The surface this minibinder covers is built from helices, strands and loops of the target, a polymerase beta nucleotidyltransferase domain-containing protein from an unclassified member of candidate division NC10. It mixes aromatic and other hydrophobic side chains with polar and charged ones. Every structure and outcome here comes from a computational model, and none has been tested in the lab.

The target sequence: MPDRKPWTLDEIRERLAPHLKAAGARRAIIFGSYARGEADAWSDLDLVIIADTSLPFPERFKSFRGVFEAYRRAMEILVYTPDEFSHMIEAENPFIEQVLKDGVTIYEG

The starting binder, 81 residues long: QNYSPEAREFLRLLRARDFDGALELIERVVDRAAASGDPRARAFARYYDALEGEEGYAQSVFHLAKYNRREVLSIIAELEQ

The two are predicted to dock like this:
Amino acid sequence: MPDRKPWTLDEIRERLAPHLKAAGARRAIIFGSYARGEADAWSDLDLVIIADTSLPFPERFKSFRGVFEAYRRAMEILVYTPDEFSHMIEAENPFIEQVLKDGVTIYEG
Amino acid sequence: QNYSPEAREFLRLLRARDFDGALELIERVVDRAAASGDPRARAFARYYDALEGEEGYAQSVFHLAKYNRREVLSIIAELEQ
């Protein structure tokens, strides 16, 4: 019976912040249609996380299983290191620029 | 529905969250846009080319295209004339 209301941004912050902290996130940014209040039938909660990690990019989400389990709804997580994030900003990476322009920071350590 | 087969495939790939398929399609659109005589299409191509070489390239292309899907559809339509 998937007729629950979407979480508000305040609920997301309160409920996910402890799990983001426990997993070592330095920053977490909601982006995409959810961040702009334009969510539709396609919408996941899209999250960019900045964290120290030595894992290959496809495996990094494993450090944030607690976040997935706390949210329990459709979610996508992209994890970048601080150096990668800084480099992408300096290179004017269009995706990261869009995330910074429209994103909503929900956690900062 | 006025969408061409390529435009329909693009939308299908977004719904399916097919990162690799979407990347392949967008790379073909970018290649054609880069060769276009139209400055808007060439600017589109340069915008996507800036993603190359970064971690999470396929995911970055997918999310940028999903977020800007109206522009992607417009470019596909323009390149078909």

At the outset, the binder's third and fourth helices lie against target Pro94 and Phe95, and the loop between them reaches target Glu84 and Met88. Each trial mutates the baseline, meaning the best binder so far.

If glutamate 55 is changed to proline, the binder is predicted to bind far better. In that connecting loop, Glu55 holds a negative charge close to target Glu84. Pro55 still touches Glu84 and also rests against target Phe57 and Tyr80. The gain probably combines relief from repulsion with a nonpolar ring meeting aromatic neighbours, and proline may stiffen the loop too. This becomes the baseline.

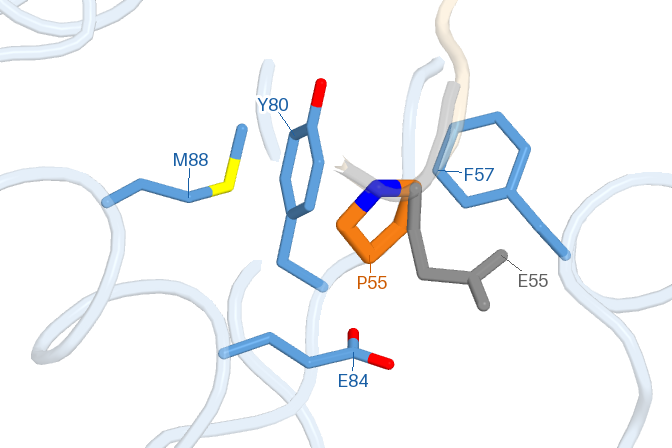
Glutamate 55 to proline, with the old side chain in gray, the new one in orange, and target Phe57, Tyr80, Glu84 and Met88 in blue. Throughout, dashed lines are the polar contacts of just the one model drawn; a bond that most other predictions lack is treated as absent in the text.

Compared with the baseline, proline 55 to glutamate together with histidine 63 to isoleucine is predicted to reduce affinity sharply. The first mutation undoes the previous gain. The second removes a ring in the fourth helix that lies against target Phe31, Glu76 and Phe95. The variant cannot be placed reliably on the target, so its contacts are unknown, and the effect of Ile63 alone is untested.

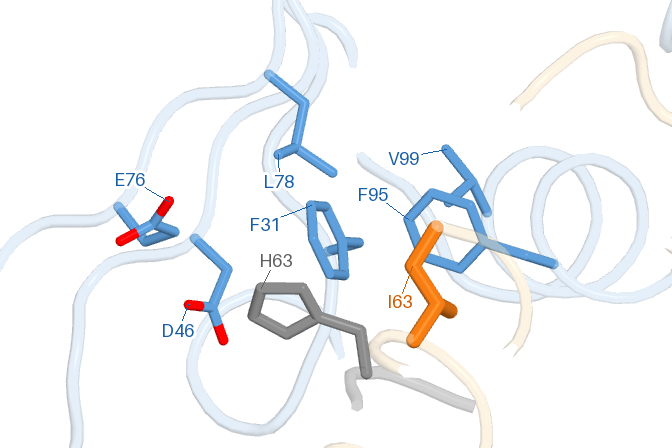
Histidine 63 to isoleucine, laid onto the earlier design's pose near target Phe31, Glu76, Leu78 and Phe95.

Phenylalanine 19 to lysine with serine 60 to isoleucine is a large predicted loss for binding. In the baseline, binder Phe19 touches target Glu76, and binder Ser60 sits against target Phe95. Again no trustworthy arrangement emerges. A branched isoleucine may crowd the space that serine fills, but either mutation could be responsible.

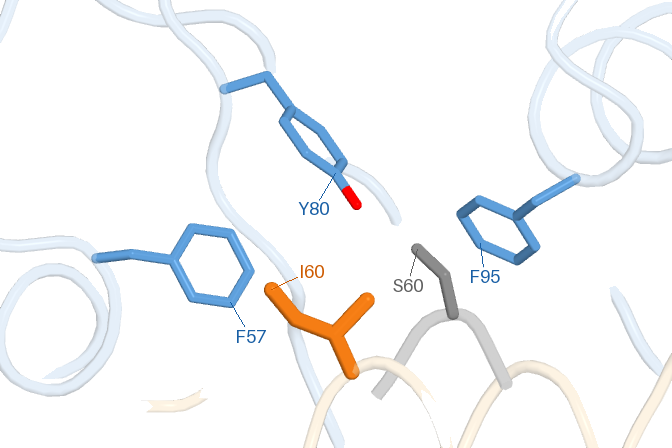
Serine 60 to isoleucine, near target Phe57, Tyr80 and Phe95.

Changing tyrosine 47 to lysine and tyrosine 67 to alanine should make binding tighter, the model predicts. Lys47 keeps the tyrosine's contact with target Pro94, plausibly through its hydrocarbon stem. Ala67 gives up target Arg36 but stays against target Gln98, which now forms a hydrogen bond with binder Asn68. Removing the bulky ring may let the end of the fourth helix settle, though neither mutation can take the credit alone. Both are carried forward.

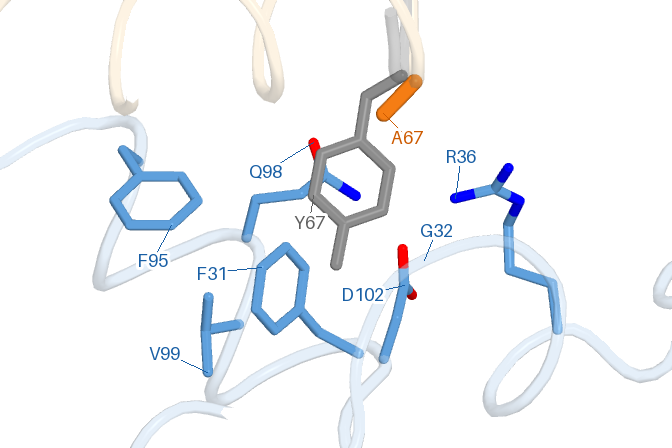
Tyrosine 67 to alanine, with target residues including Arg36, Gln98 and Asp102.

The phenylalanine 19 to tyrosine change is computed to be neutral for binding. The ring, in the second helix, still touches target Glu76, and its new hydroxyl forms a hydrogen bond to that residue. Such a bond may gain little because it replaces bonds to water. Phe19 stays.

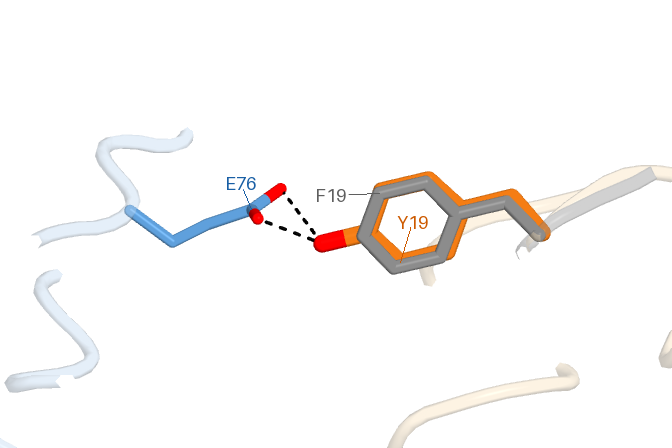
Phenylalanine 19 to tyrosine, beside target Glu76.

If arginine 69 becomes serine, the binder is expected to bind about equally well. This position is in the fifth helix, and neither side chain makes a lasting contact with the target, so there seems little to gain or lose. The baseline is unchanged.

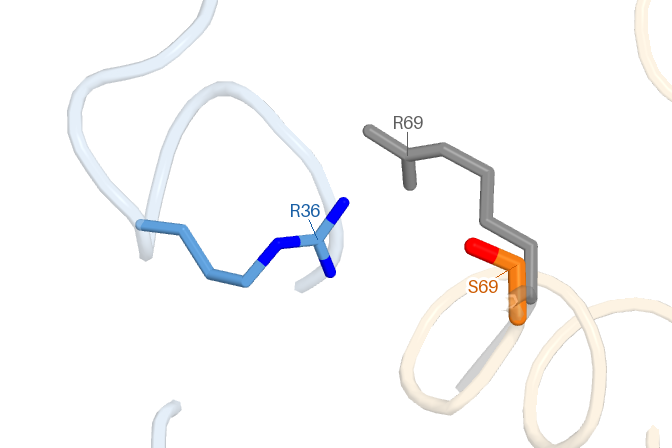
Arginine 69 to serine, near target Arg36.

Glutamate 54 to tyrosine is predicted to enhance affinity over the baseline. Glu54, in the loop beside Pro55, forms a hydrogen bond to target His87 and touches target Met88. Tyrosine trades that bond for packing across target His87, Met88 and Ala91. A broad ring appears to suit this helical patch better than a carboxylate does. Tyr54 joins the baseline.

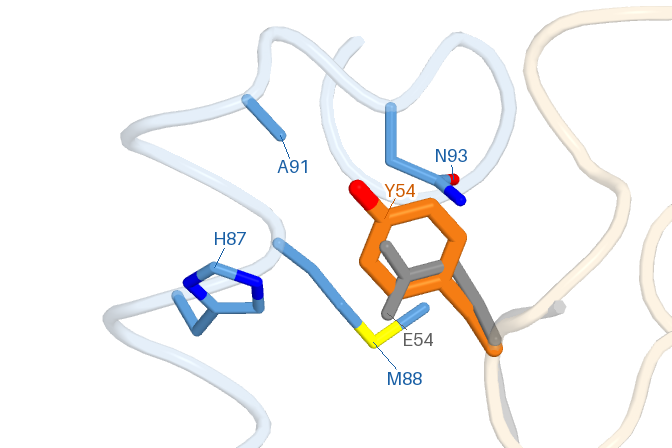
Glutamate 54 to tyrosine, with target His87, Met88, Ala91 and Asn93.

Lysine 47 to phenylalanine with glycine 56 to tryptophan is a heavy loss for modelled binding. Phe47 touches target Pro94 just as lysine does. Gly56 only grazes target Phe57, whereas Trp56 presses on Phe57 and Glu84, and the binder shifts position. Binder Tyr54 and Gln59 pick up contacts, but binder Arg17 loses its salt bridges to target Asp44 and Asp46. The tryptophan's bulk is the likelier cause, although this trial does not separate the two mutations.

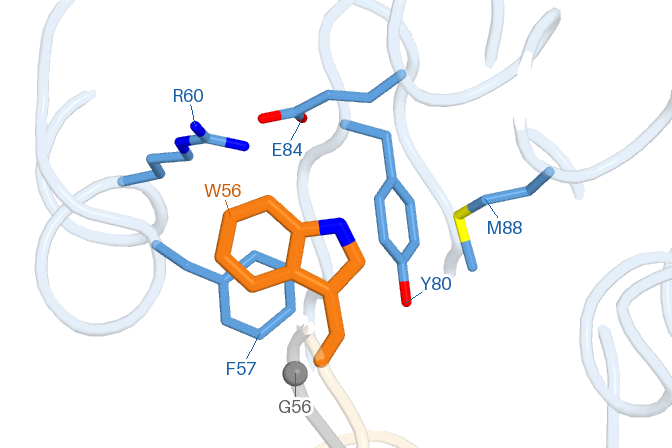
Glycine 56 to tryptophan, with the old binder laid onto the new pose, near target Phe57, Arg60, Tyr80 and Glu84.

Mutating valine 29 to isoleucine should leave predicted binding no different. This conservative swap is in the second helix, where neither residue keeps in touch with the target. Val29 stays.

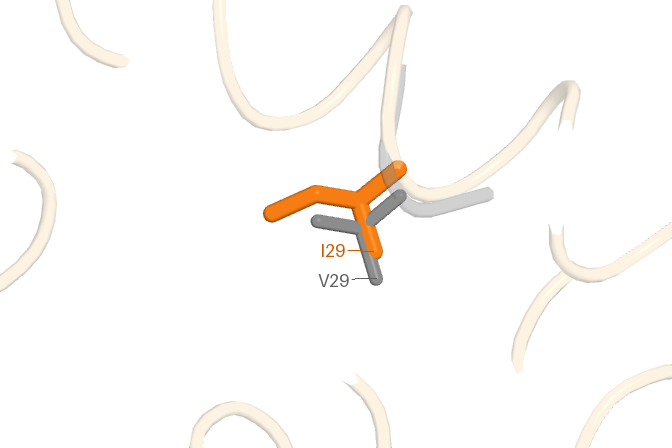
Valine 29 to isoleucine, with no target residue close enough to draw.

The combined change of proline 55 to arginine and asparagine 68 to histidine badly hurts predicted binding. Arg55 gains a salt bridge to target Glu84, but it loses proline's packing against target Phe57 and Tyr80 and brings its positive charge near target Arg60. His68 forms a hydrogen bond to target Arg36 in place of asparagine's bond to target Gln98. The blame cannot be divided, but both charged residues tried at position 55 meet a like charge on the target.

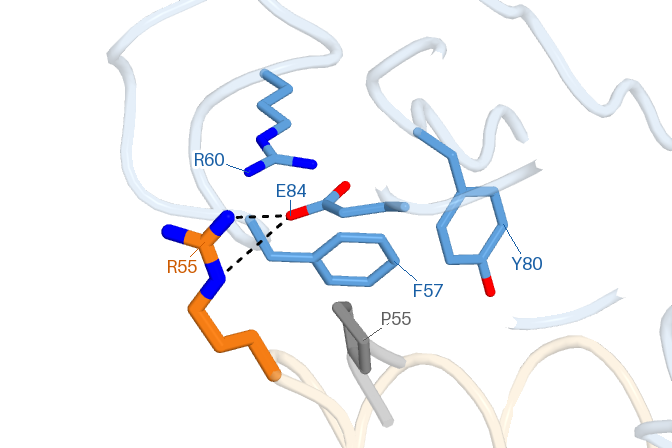
Proline 55 to arginine, among target Phe57, Arg60, Tyr80 and Glu84.

If alanine 50 is changed to methionine, the binder is predicted to bind about as well as before. From the third helix, Met50 keeps alanine's contact with target Pro94 and extends to target Glu92. Brushing a charged residue probably offers a flexible, nonpolar side chain little reward. Ala50 stays.

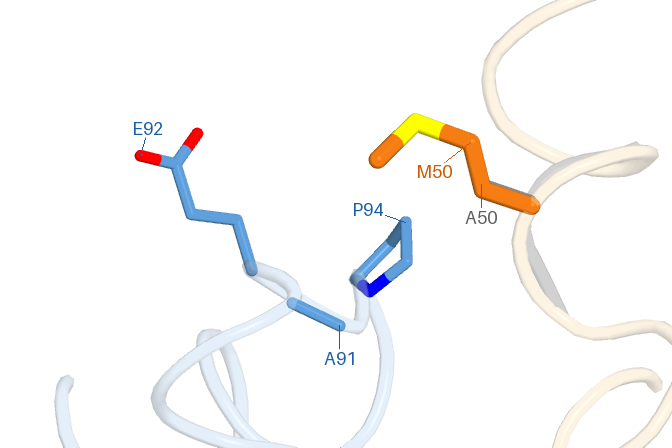
Alanine 50 to methionine, near target Ala91, Glu92 and Pro94.

Tyrosine 54 to glycine is predicted to reduce affinity relative to the baseline. With no side chain, the position loses its hold on target His87, Met88 and Ala91. Binder Pro55 now reaches Met88, and binder Lys66 forms a salt bridge with target Asp46, but these apparently do not make up for the ring. Glycine may also loosen the loop.

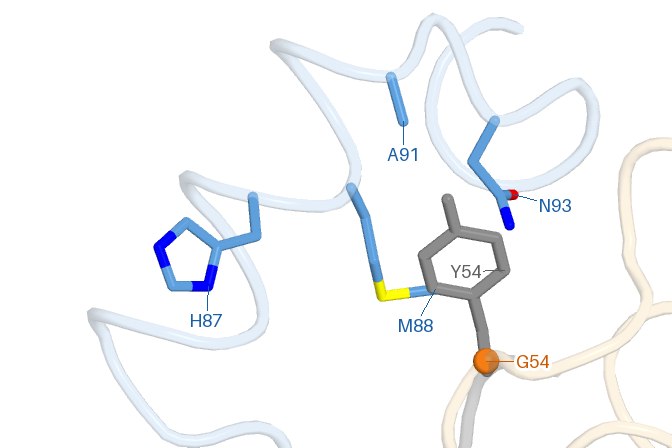
Tyrosine 54 to glycine, with target His87, Met88, Ala91 and Asn93.

Tyrosine 54 to leucine with glutamine 59 to valine is a large computed loss for binding. Leu54 touches target Met88 and Asn93 but no longer His87 or Ala91. Val59 keeps glutamine's contact with target Leu78, while binder His63 loses a hydrogen bond to target Glu76. Leucine may cover the patch less well than a flat ring, and valine, a poor helix former, may disturb the fourth helix. Either or both could matter.

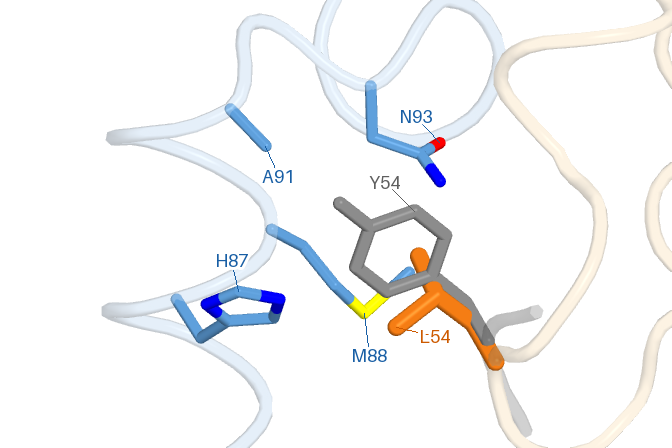
Tyrosine 54 to leucine, with target His87, Met88, Ala91 and Asn93.

Changing glycine 56 to leucine is expected to make binding much weaker. Glycine makes only glancing contact with target Phe57, and the leucine variant has no dependable placement from which to read new contacts. Together with the tryptophan result, this suggests that the loop lacks room for a large side chain here, or needs a backbone shape that favors glycine.

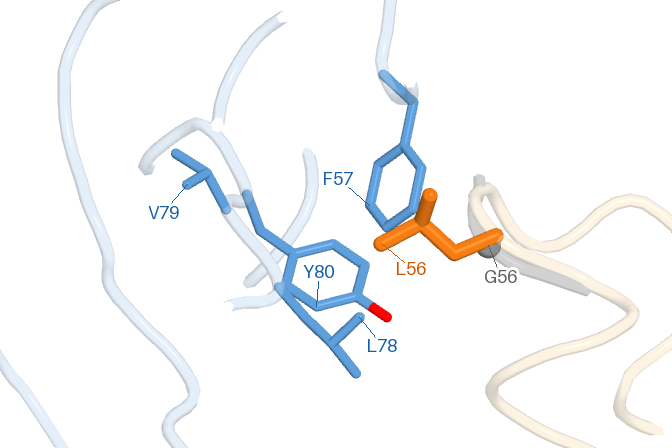
Glycine 56 to leucine, laid onto the earlier design's pose near target Phe57, Leu78, Val79 and Tyr80.

The serine 60 to tryptophan change greatly hurts modelled binding. Serine touches target Phe95, while tryptophan spreads over target Asn93, Pro94 and Phe95, and the backbone of binder Pro55 gains a hydrogen bond to target Tyr80. However, binder Lys47, Leu51 and His63 come away from target Pro94, Phe95 and Glu76, respectively. The large ring seems to act as a wedge, making its own contacts at its neighbours' expense.

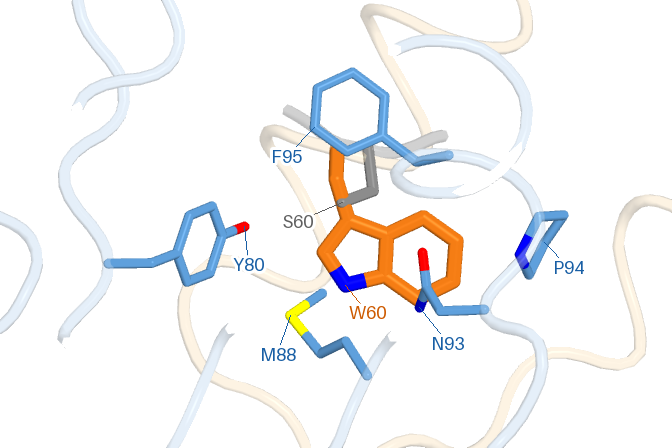
Serine 60 to tryptophan, among target Tyr80, Met88, Asn93, Pro94 and Phe95.

If asparagine 2 becomes arginine and tyrosine 54 becomes phenylalanine, the binder is predicted to bind about equally well. Position 2 has no stable target contact with either residue. Phe54 covers target His87, Met88 and Ala91 just as tyrosine does, suggesting that the ring matters and the hydroxyl is dispensable. Neither mutation is kept.

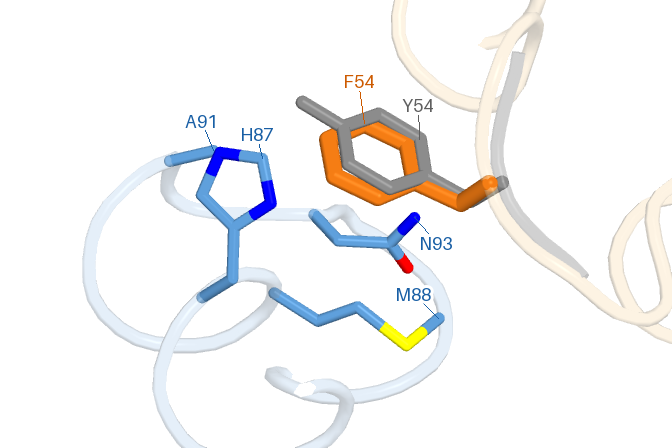
Tyrosine 54 to phenylalanine, with target His87, Met88, Ala91 and Asn93.

Phenylalanine 19 to leucine is predicted to preserve the baseline's affinity. Leucine loses the ring's contact with target Glu76. Since neither removing that contact nor adding a hydrogen bond to it makes a clear difference, it probably contributes little. Phe19 stays.

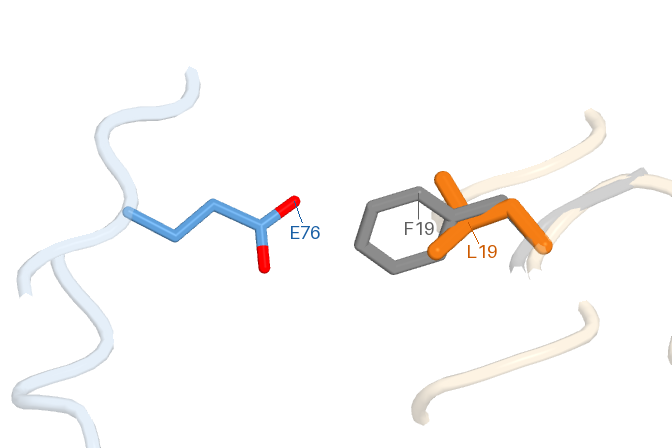
Phenylalanine 19 to leucine, near target Glu76.

The best design of the series carries tyrosine 47 to lysine, glutamate 54 to tyrosine, glutamate 55 to proline and tyrosine 67 to alanine. It is predicted to bind far better than the start, and its interface is modelled with confidence.

Its sequence: QNYSPEAREFLRLLRARDFDGALELIERVVDRAAASGDPRARAFARKYDALEGYPGYAQSVFHLAKANRREVLSIIAELEQ

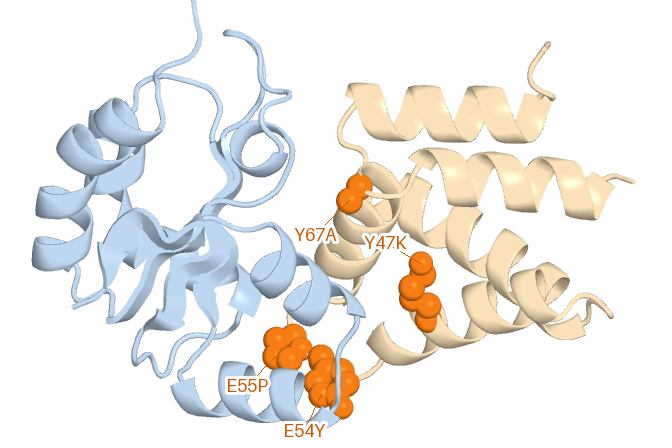
The whole final complex, with the target in pale blue, the binder in pale orange and the side chains that differ from the start as orange spheres.

So what does this target want? The predictions speak most clearly about the loop between the binder's third and fourth helices. They favor an aromatic ring at 54 to cover target His87, Met88 and Ala91, a proline at 55 against target Phe57, Tyr80 and Glu84, and a glycine at 56.

In the helices, the favored design gathers Lys47, Ala50, Leu51 and Leu64 around target Pro94 and keeps a small serine at 60 against target Phe95. Binder Ala67 and Asn68 meet target Gln98, though alanine's benefit is seen only alongside Lys47. Binder His63 forms a hydrogen bond to target Glu76, and binder Arg17 pairs with target Asp44, Asp46 and Glu76, but no trial isolates either one's contribution.

The predictions argue against bulk at binder positions 56 and 60, against stripping the ring from 54, and against glutamate, and possibly any charge, at 55. Positions 2, 29, 50 and 69 tolerate the mutations tried, and 19 accepts tyrosine or leucine. Overall, they favor side chains that fit their own patch while leaving the surrounding contacts in place.